The target was a bacterial HTH dtxR-type domain-containing protein.

Target sequence: MNLGKSLEDYLETVLILQNKQGCVRSVDIACHMNFSKPSVCHAVKVLKEKGLLTMDAKGMLYLTATGRECAEKIYERHQFFTEQLVAAGVDEATAEQDACRIEHAISDTSFRKLKEKVGKGQ

Starting nanobody sequence: QVQLVESGGGLVQPGGSLRLSCAASGFTFSFYWMIWVRQAPGKGPEWIAYIGSTYAEIRDDSTKGRFTISRDNAKNTLYLQMTSLKPEDTALYYCARSVRLWEGDEYRGPGTQVTVSS

The two are predicted to dock like this:
Amino acid sequence: MNLGKSLEDYLETVLILQNKQGCVRSVDIACHMNFSKPSVCHAVKVLKEKGLLTMDAKGMLYLTATGRECAEKIYERHQFFTEQLVAAGVDEATAEQDACRIEHAISDTSFRKLKEKVGKGQ
Amino acid sequence: QVQLVESGGGLVQPGGSLRLSCAASGFTFSFYWMIWVRQAPGKGPEWIAYIGSTYAEIRDDSTKGRFTISRDNAKNTLYLQMTSLKPEDTALYYCARSVRLWEGDEYRGPGTQVTVSS
């Protein structure tokens, strides 16, 4: 599934917050991303329509199985590119910023092949 | 409950060695960057080393070559091997976790004291 950068950033944020605090609300996303509440509400609505999030009666957000798989792939790419960039000598802040851009641009097939080749050269 | 518990500190003579451990529980350990931070009396906290899934860095120049960071994801444990200790290494040592390297530590343990003195 190819969602584009904006929606992938929201899914990744839900995953991160779930790991940090367990329960995730739209306000938590707004605070973490420094986005307005209307923007977050719109993104949540789109992600629910795509079957990637659910919301319970209390307003708590949950990743669906598909949403979790997508978010985990994005986070895995982020970690990989950050590590490769700092290993190459890029400073930490720049590596994180560049990883955030790269993680959305690469296909899963290409990422898997690249990761496999890097692992073999170790 | 998220917990990070450091151990292995103590009093050691200059030139000595210590191995610090950080036992993690209540979260998916392998998901996070893990960090060793130290704080000497009257100074701010100092990131000295960090480790991701495949990459580790000793960030502080004064400890390069003397300190080694490692992790065992099967045991949920972070390590700091310290050798050739100097009085300047005297500090409270904490472990911390972070989801992204840039964002800093969001949880930390109570720390373990390392004192290097004749």

Every structure and outcome below reflects a computational prediction of the interface, not a laboratory measurement.

Relative to the starting sequence, the binder mutation Phe31Gly (numbered sequentially along the chain) weakened the predicted association with the target. In CDR1, Phe31 had rested against target Leu15, Asn19 and Tyr75, with a backbone hydrogen bond to Tyr75. Glycine has no side chain to cover that surface, which may be why this candidate could not be placed reliably. It was set aside.

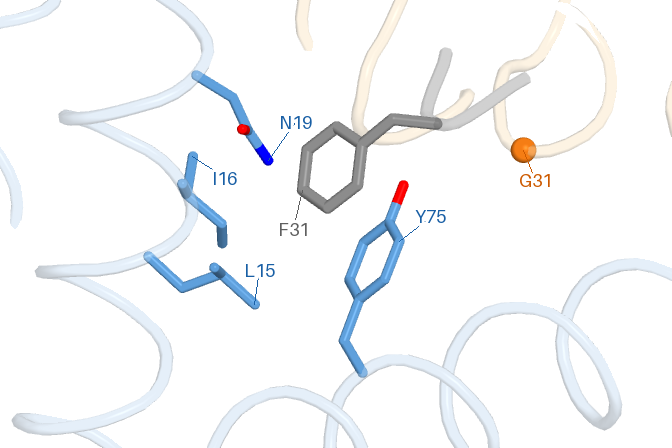
Phe31Gly near target Leu15, Ile16, Asn19 and Tyr75, with the old side chain gray, the new one orange and target residues blue. Throughout, dashed lines are the polar contacts of just the one model drawn; the description keeps to bonds found in a majority of the models.

When Trp102Thr was introduced in CDR3, the modelled complex was tighter. Tryptophan had contacted only target Ala93, whereas threonine also reached Glu92 and Glu96, and binder Glu103 gained a hydrogen bond to target His32. A small polar residue probably fitted this acidic stretch of helix better. This candidate became the parent sequence.

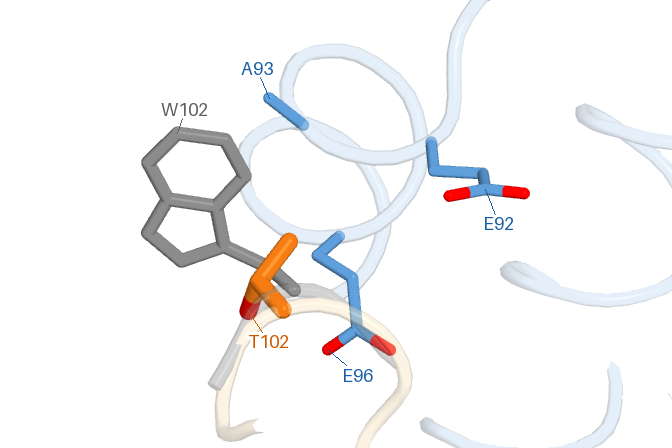
Trp102Thr beside target Glu92, Ala93 and Glu96.

After Phe31Asn and Gly52Thr together, predicted binding fell far below that of the parent sequence. Phe31 had lain against target Leu15 and Tyr75, while Gly52 in CDR2 had only grazed target Glu83. No dependable arrangement emerged, so lost aromatic packing could not be distinguished from possible crowding by threonine.

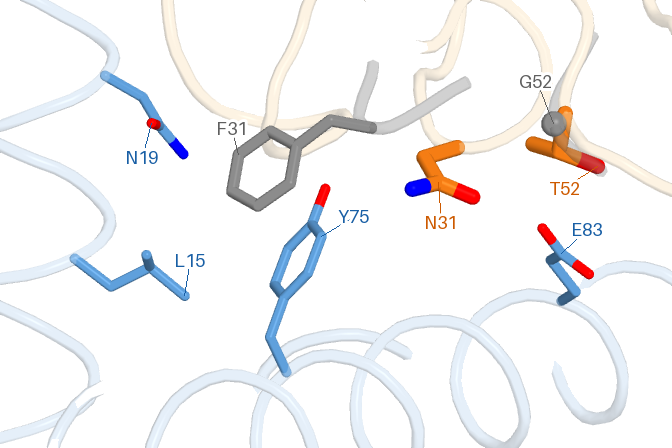
Phe31Asn and Gly52Thr with target Leu15, Asn19, Tyr75 and Glu83.

With Trp33Ala and Thr54His, the binder was expected to hold the target far more loosely than the parent sequence did. Trp33 in CDR1 had covered target Gln79, Thr82 and Glu83, and Thr54 in CDR2 had hydrogen-bonded to Glu83 through both backbone and side chain. The candidate's placement was uncertain, and losing either the ring or the hydroxyl could have been responsible.

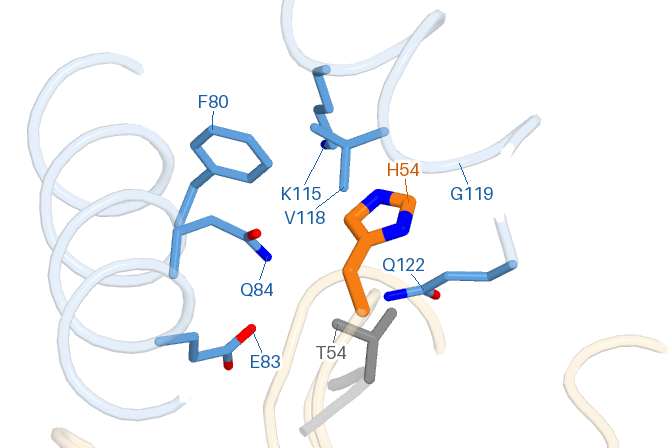
Thr54His with nearby target residues, including Phe80, Glu83 and Gln84.

Following Phe31Asp and Thr54His, the complex showed severely impaired predicted binding. The pair put a charge where the phenyl ring had met target Leu15 and Tyr75, and removed the hydroxyl bonded to target Glu83. No trustworthy structure resulted, and neither mutation's effect was isolated.

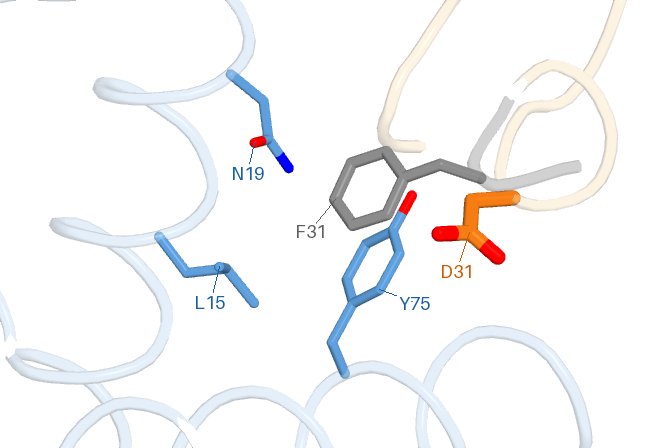
Phe31Asp near target Leu15, Asn19 and Tyr75.

Relative to the parent sequence, Trp33His greatly weakened the computed association. The indole had hydrogen-bonded to target Gln79 while lying across Gln79, Thr82 and Glu83, and without it the binder had no well-defined position. Histidine is also aromatic and can donate a hydrogen bond, so the size of the ring probably mattered.

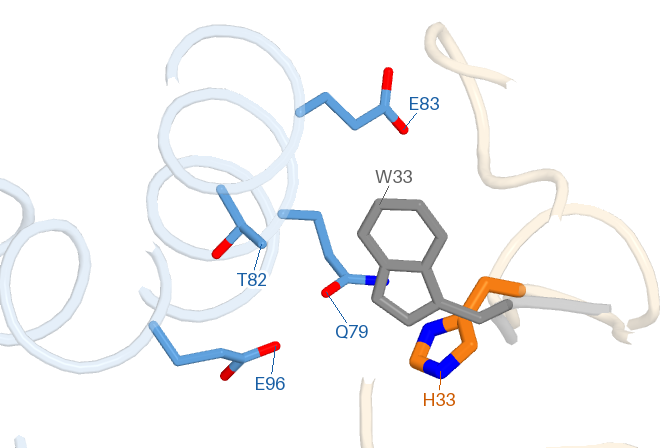
Trp33His laid onto the parent's pose, with target Gln79, Thr82, Glu83 and Glu96.

When Val99Met was introduced in CDR3, the predicted complex was tighter. Valine had touched target Ile16 and Lys20. Methionine gave up Lys20 but spread across Leu15, Ile16, Asn19 and Tyr75, keeping the backbone hydrogen bond to Tyr75. Its longer, flexible chain apparently filled this largely nonpolar patch better, and the mutation joined Trp102Thr in the parent sequence.

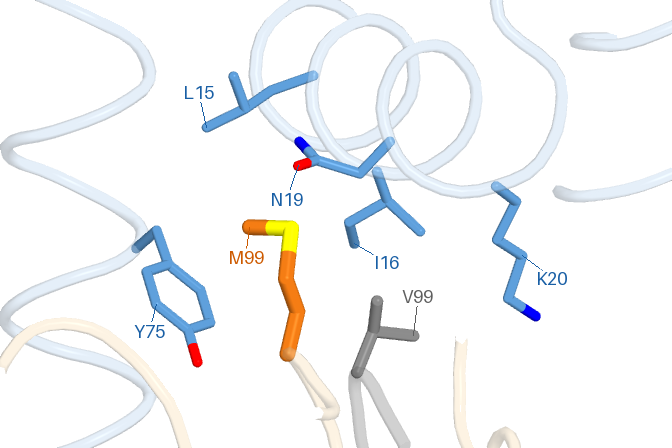
Val99Met among target Leu15, Ile16, Asn19, Lys20 and Tyr75.

After Tyr55Lys in CDR2, modelled binding moved downward. Tyrosine had leaned on target Glu83, Val86 and Ala87. Lysine contacted Glu83, Gln84 and Ala87 but lost Val86 and the backbone hydrogen bond to Glu83, while binder Arg97, Arg100 and Leu101 also lost contacts. A positive charge near the glutamate seemed not to compensate for the ring.

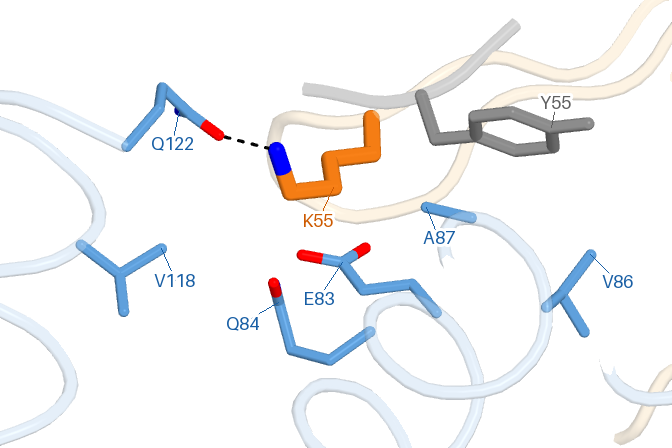
Tyr55Lys with target residues including Glu83, Gln84, Val86 and Ala87.

After Glu103His in CDR3, the binder was predicted to hold on much more loosely than the parent sequence. The glutamate had formed a salt bridge and a backbone hydrogen bond with target Lys20, and a hydrogen bond with His32. In a shifted complex, histidine instead bonded to target Glu12 and His78, and binder Thr102 and Glu106 lost packing. The original contacts may have kept the loop in position.

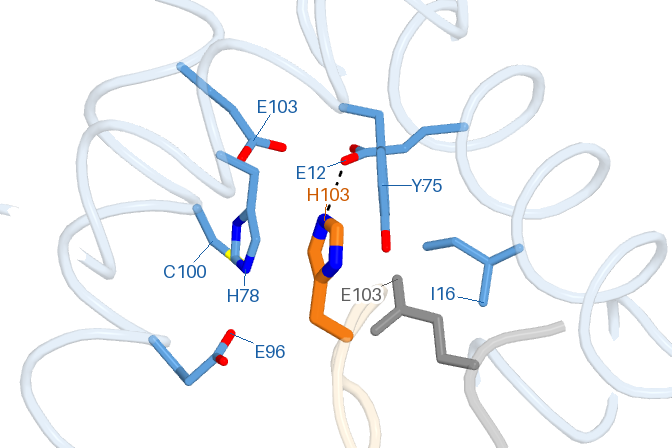
Glu103His, with the earlier binder laid onto the new pose, near target Glu12, Ile16, Tyr75 and His78.

Following Ser53Trp in CDR2, predicted binding was essentially unchanged. The side-chain hydrogen bond to target Glu83 disappeared, the backbone bond remained, and the indole reached target Phe80, Lys115, Val118 and Gly119. New packing may have offset the polar loss, and the parent sequence was retained.

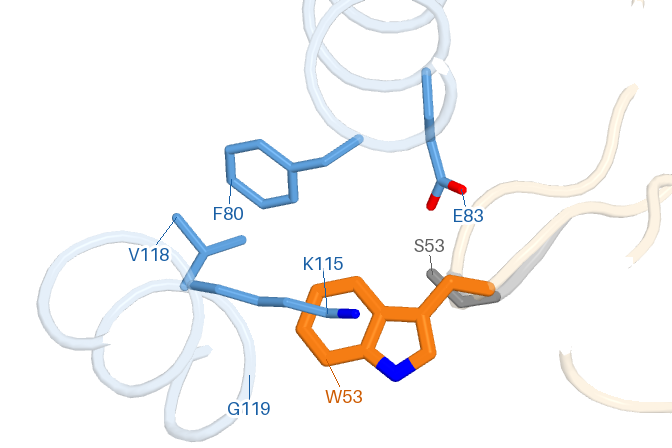
Ser53Trp with target Phe80, Glu83, Lys115, Val118 and Gly119.

Relative to the parent sequence, Tyr50Phe in CDR2 weakened the modelled association. Removing the hydroxyl removed a hydrogen bond to target Glu92, and the ring met target Val86 instead. Among other rearrangements, binder Glu57 came close to the similarly charged Glu92. The lost bond and this repulsion plausibly outweighed the backbone bonds gained by binder Phe31.

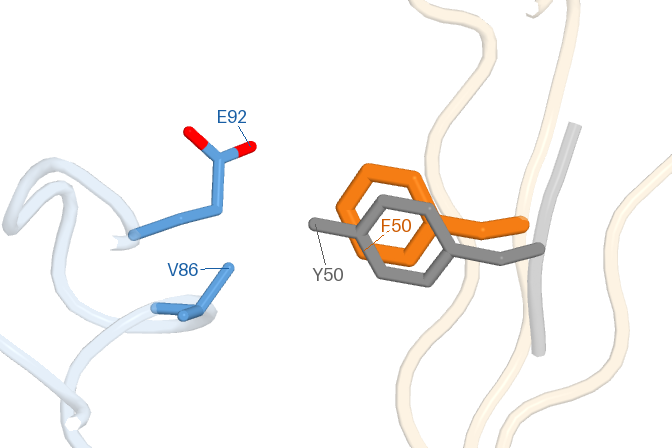
Tyr50Phe beside target Val86 and Glu92.

When Ser53Ile was introduced, the computed complex was weaker. Like tryptophan, isoleucine kept only the backbone hydrogen bond to target Glu83, but it gained no packing in exchange, which may explain the difference. Binder Arg100 also lost its hydrogen bond to target His78.

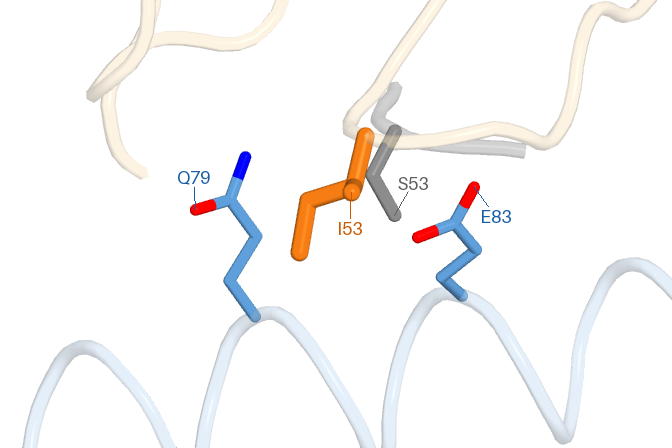
Ser53Ile beside target Gln79 and Glu83.

After Tyr55Glu, predicted binding dropped steeply. The ring that had covered target Glu83, Val86 and Ala87 gave way to a carboxylate, and no convincing bound structure was obtained. Repulsion from Glu83 could explain why glutamate cost more than lysine here.

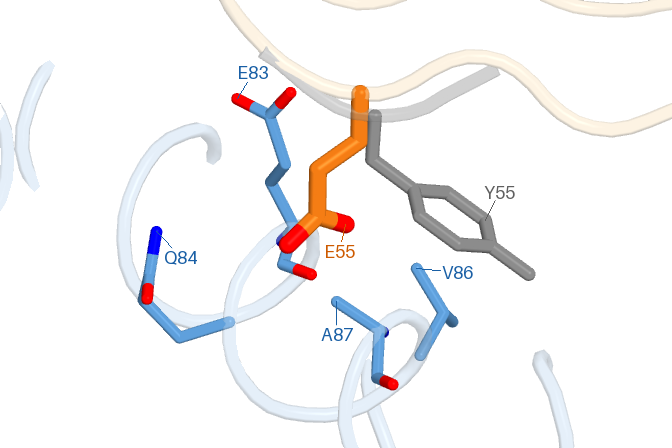
Tyr55Glu laid onto the parent's pose, with target Glu83, Gln84, Val86 and Ala87.

With Glu106Trp in CDR3, the binder was expected to hold on about as tightly as the parent sequence. Glutamate had rested on target Lys20, whereas tryptophan found no lasting partner. Binder Trp47 gained a contact with target Glu92 as Leu101 lost one, and binder Glu103 lost its salt bridge to Lys20. Position 106 appeared tolerant, but the mutation was not kept.

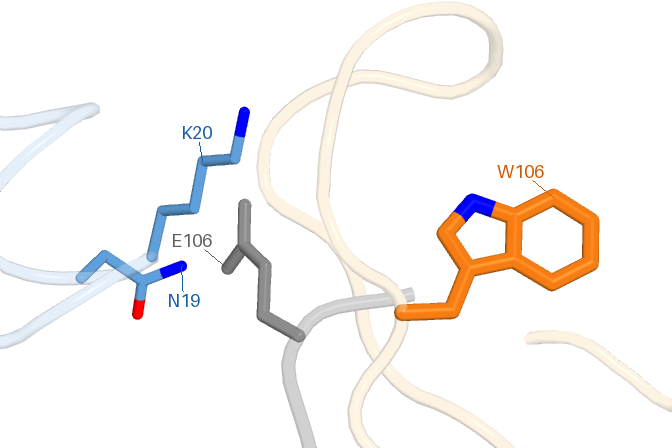
Glu106Trp near target Asn19 and Lys20.

Following Ser53Gln and Glu103Leu, the complex showed greatly impaired modelled binding. Serine had bonded to target Glu83, and a leucine side chain could not reproduce the glutamate's polar links to target Lys20 and His32. The binder's position was left unresolved. The result echoed Glu103His, although the two mutations could not be separated.

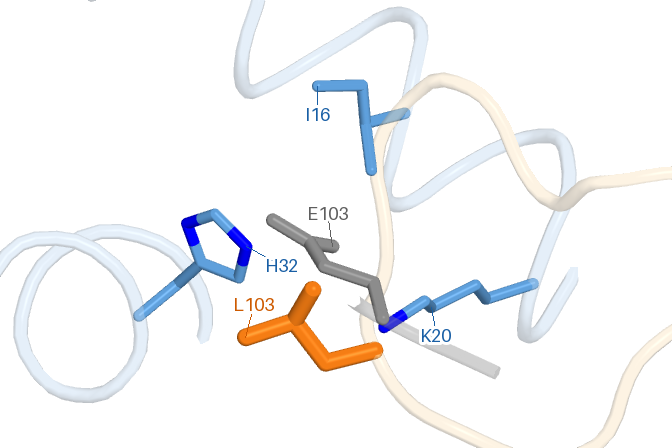
Glu103Leu laid onto the parent's pose, with target Ile16, Lys20 and His32.

Relative to the parent sequence, Met99Phe weakened the predicted association. Phenylalanine met the same target residues, Leu15, Ile16, Asn19 and Tyr75, and kept the backbone bond, so its own contacts did not explain the decline. The rigid ring may have disturbed the wider fit, since binder Arg97 lost its bond to target Asn19 and binder Glu57 approached target Glu92.

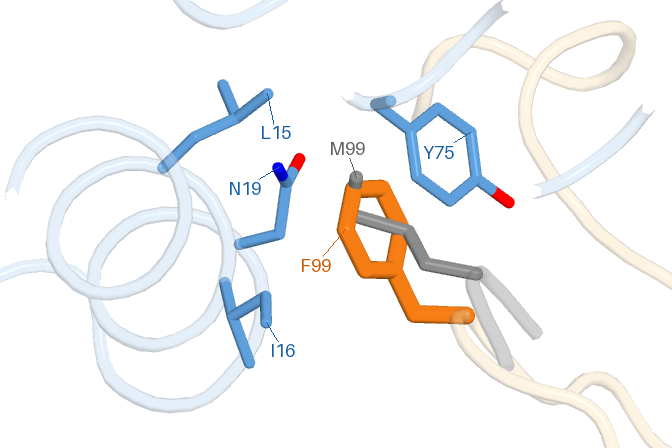
Met99Phe among target Leu15, Ile16, Asn19 and Tyr75.

When Arg100Tyr was introduced in CDR3, the modelled complex was far weaker. Arginine had formed a salt bridge with target Glu12, hydrogen-bonded to His78 and lain along Ile16 and Glu96. The candidate had no reliable bound orientation, probably because neutral tyrosine could not complement this acidic site.

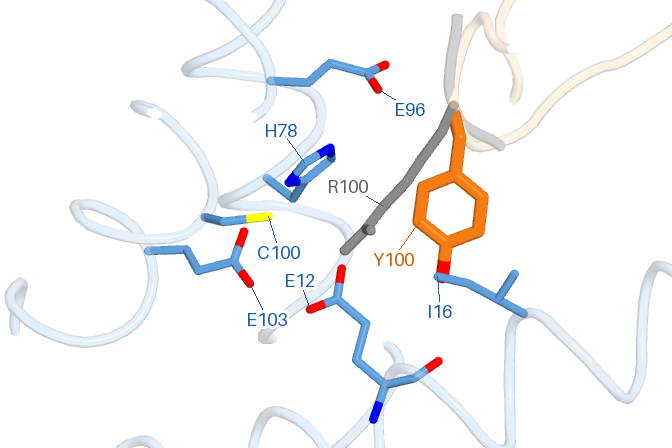
Arg100Tyr laid onto the parent's pose, near target Glu12, Ile16, His78 and Glu96.

After Glu106Asp, computed binding moved upward. Aspartate kept the charge and the contact with target Lys20 and added one with Asn19, although binder Arg97 lost its hydrogen bond to that asparagine. The shorter side chain may have seated more snugly against the helix. The mutation entered the parent sequence.

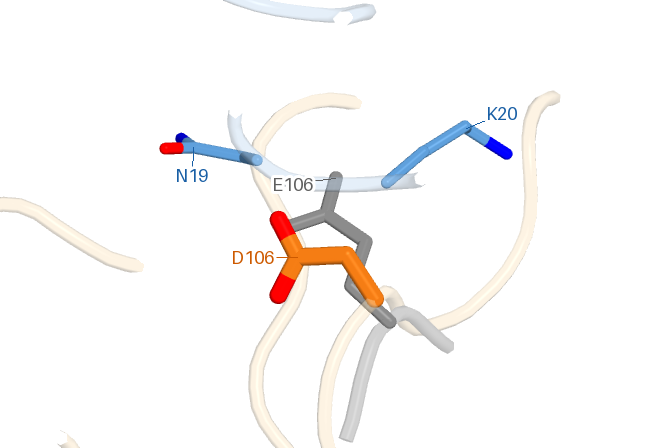
Glu106Asp beside target Asn19 and Lys20.

After Phe31Met and Ser53Asn, the binder was predicted to hold the target more tightly than the parent sequence did. In that parent, Phe31 had touched target Glu72 and Tyr75. Methionine preserved both contacts and added a backbone hydrogen bond to Tyr75, while asparagine retained only the backbone bond to target Glu83. Neither mutation could be credited alone, and both were carried forward.

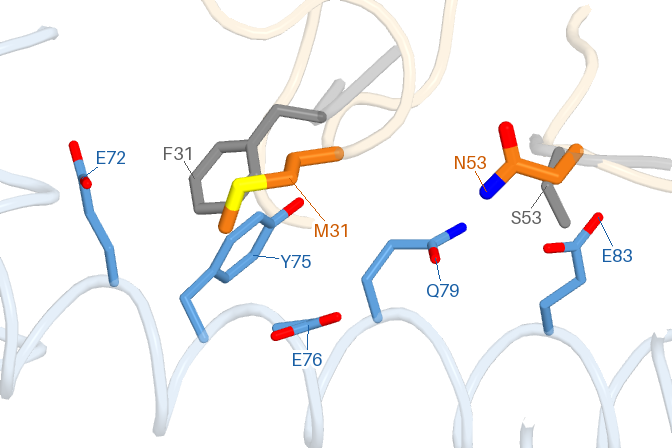
Phe31Met and Ser53Asn with target Glu72, Tyr75, Glu76, Gln79 and Glu83.

The best design combined Phe31Met, Ser53Asn, Val99Met, Trp102Thr and Glu106Asp, and its predicted binding was far better than that of the starting nanobody.

Final sequence: QVQLVESGGGLVQPGGSLRLSCAASGFTFSMYWMIWVRQAPGKGPEWIAYIGNTYAEIRDDSTKGRFTISRDNAKNTLYLQMTSLKPEDTALYYCARSMRLTEGDDYRGPGTQVTVSS

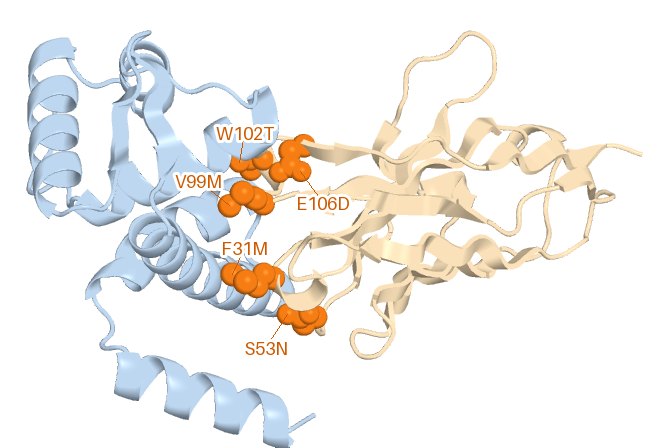
The whole final complex, with the target pale blue, the binder pale orange and side chains that differ from the start as orange spheres.

Overall, the predictions favored flexible nonpolar side chains around target Tyr75, with methionine at binder position 99 and, on paired evidence only, at 31. Along target Gln79 to Ala87, they favored the large rings of binder Trp33 and Tyr55, with positions 53 to 55 offering backbone hydrogen bonds to target Glu83. The target's acidic residues were best met by binder Arg100 at Glu12, the hydroxyl of binder Tyr50 at Glu92, and the compact binder Thr102 at Glu96. Near target Lys20, the preferred binder residues were the acidic Glu103 and Asp106, although position 106, like 53, tolerated tryptophan. The predictions disfavored stripping the side chain from 31, shrinking the ring at 33, removing the hydroxyl at 50, placing isoleucine at 53, either charge at 55 or phenylalanine at 99, and exchanging the charged residues at 100 and 103 for aromatic ones.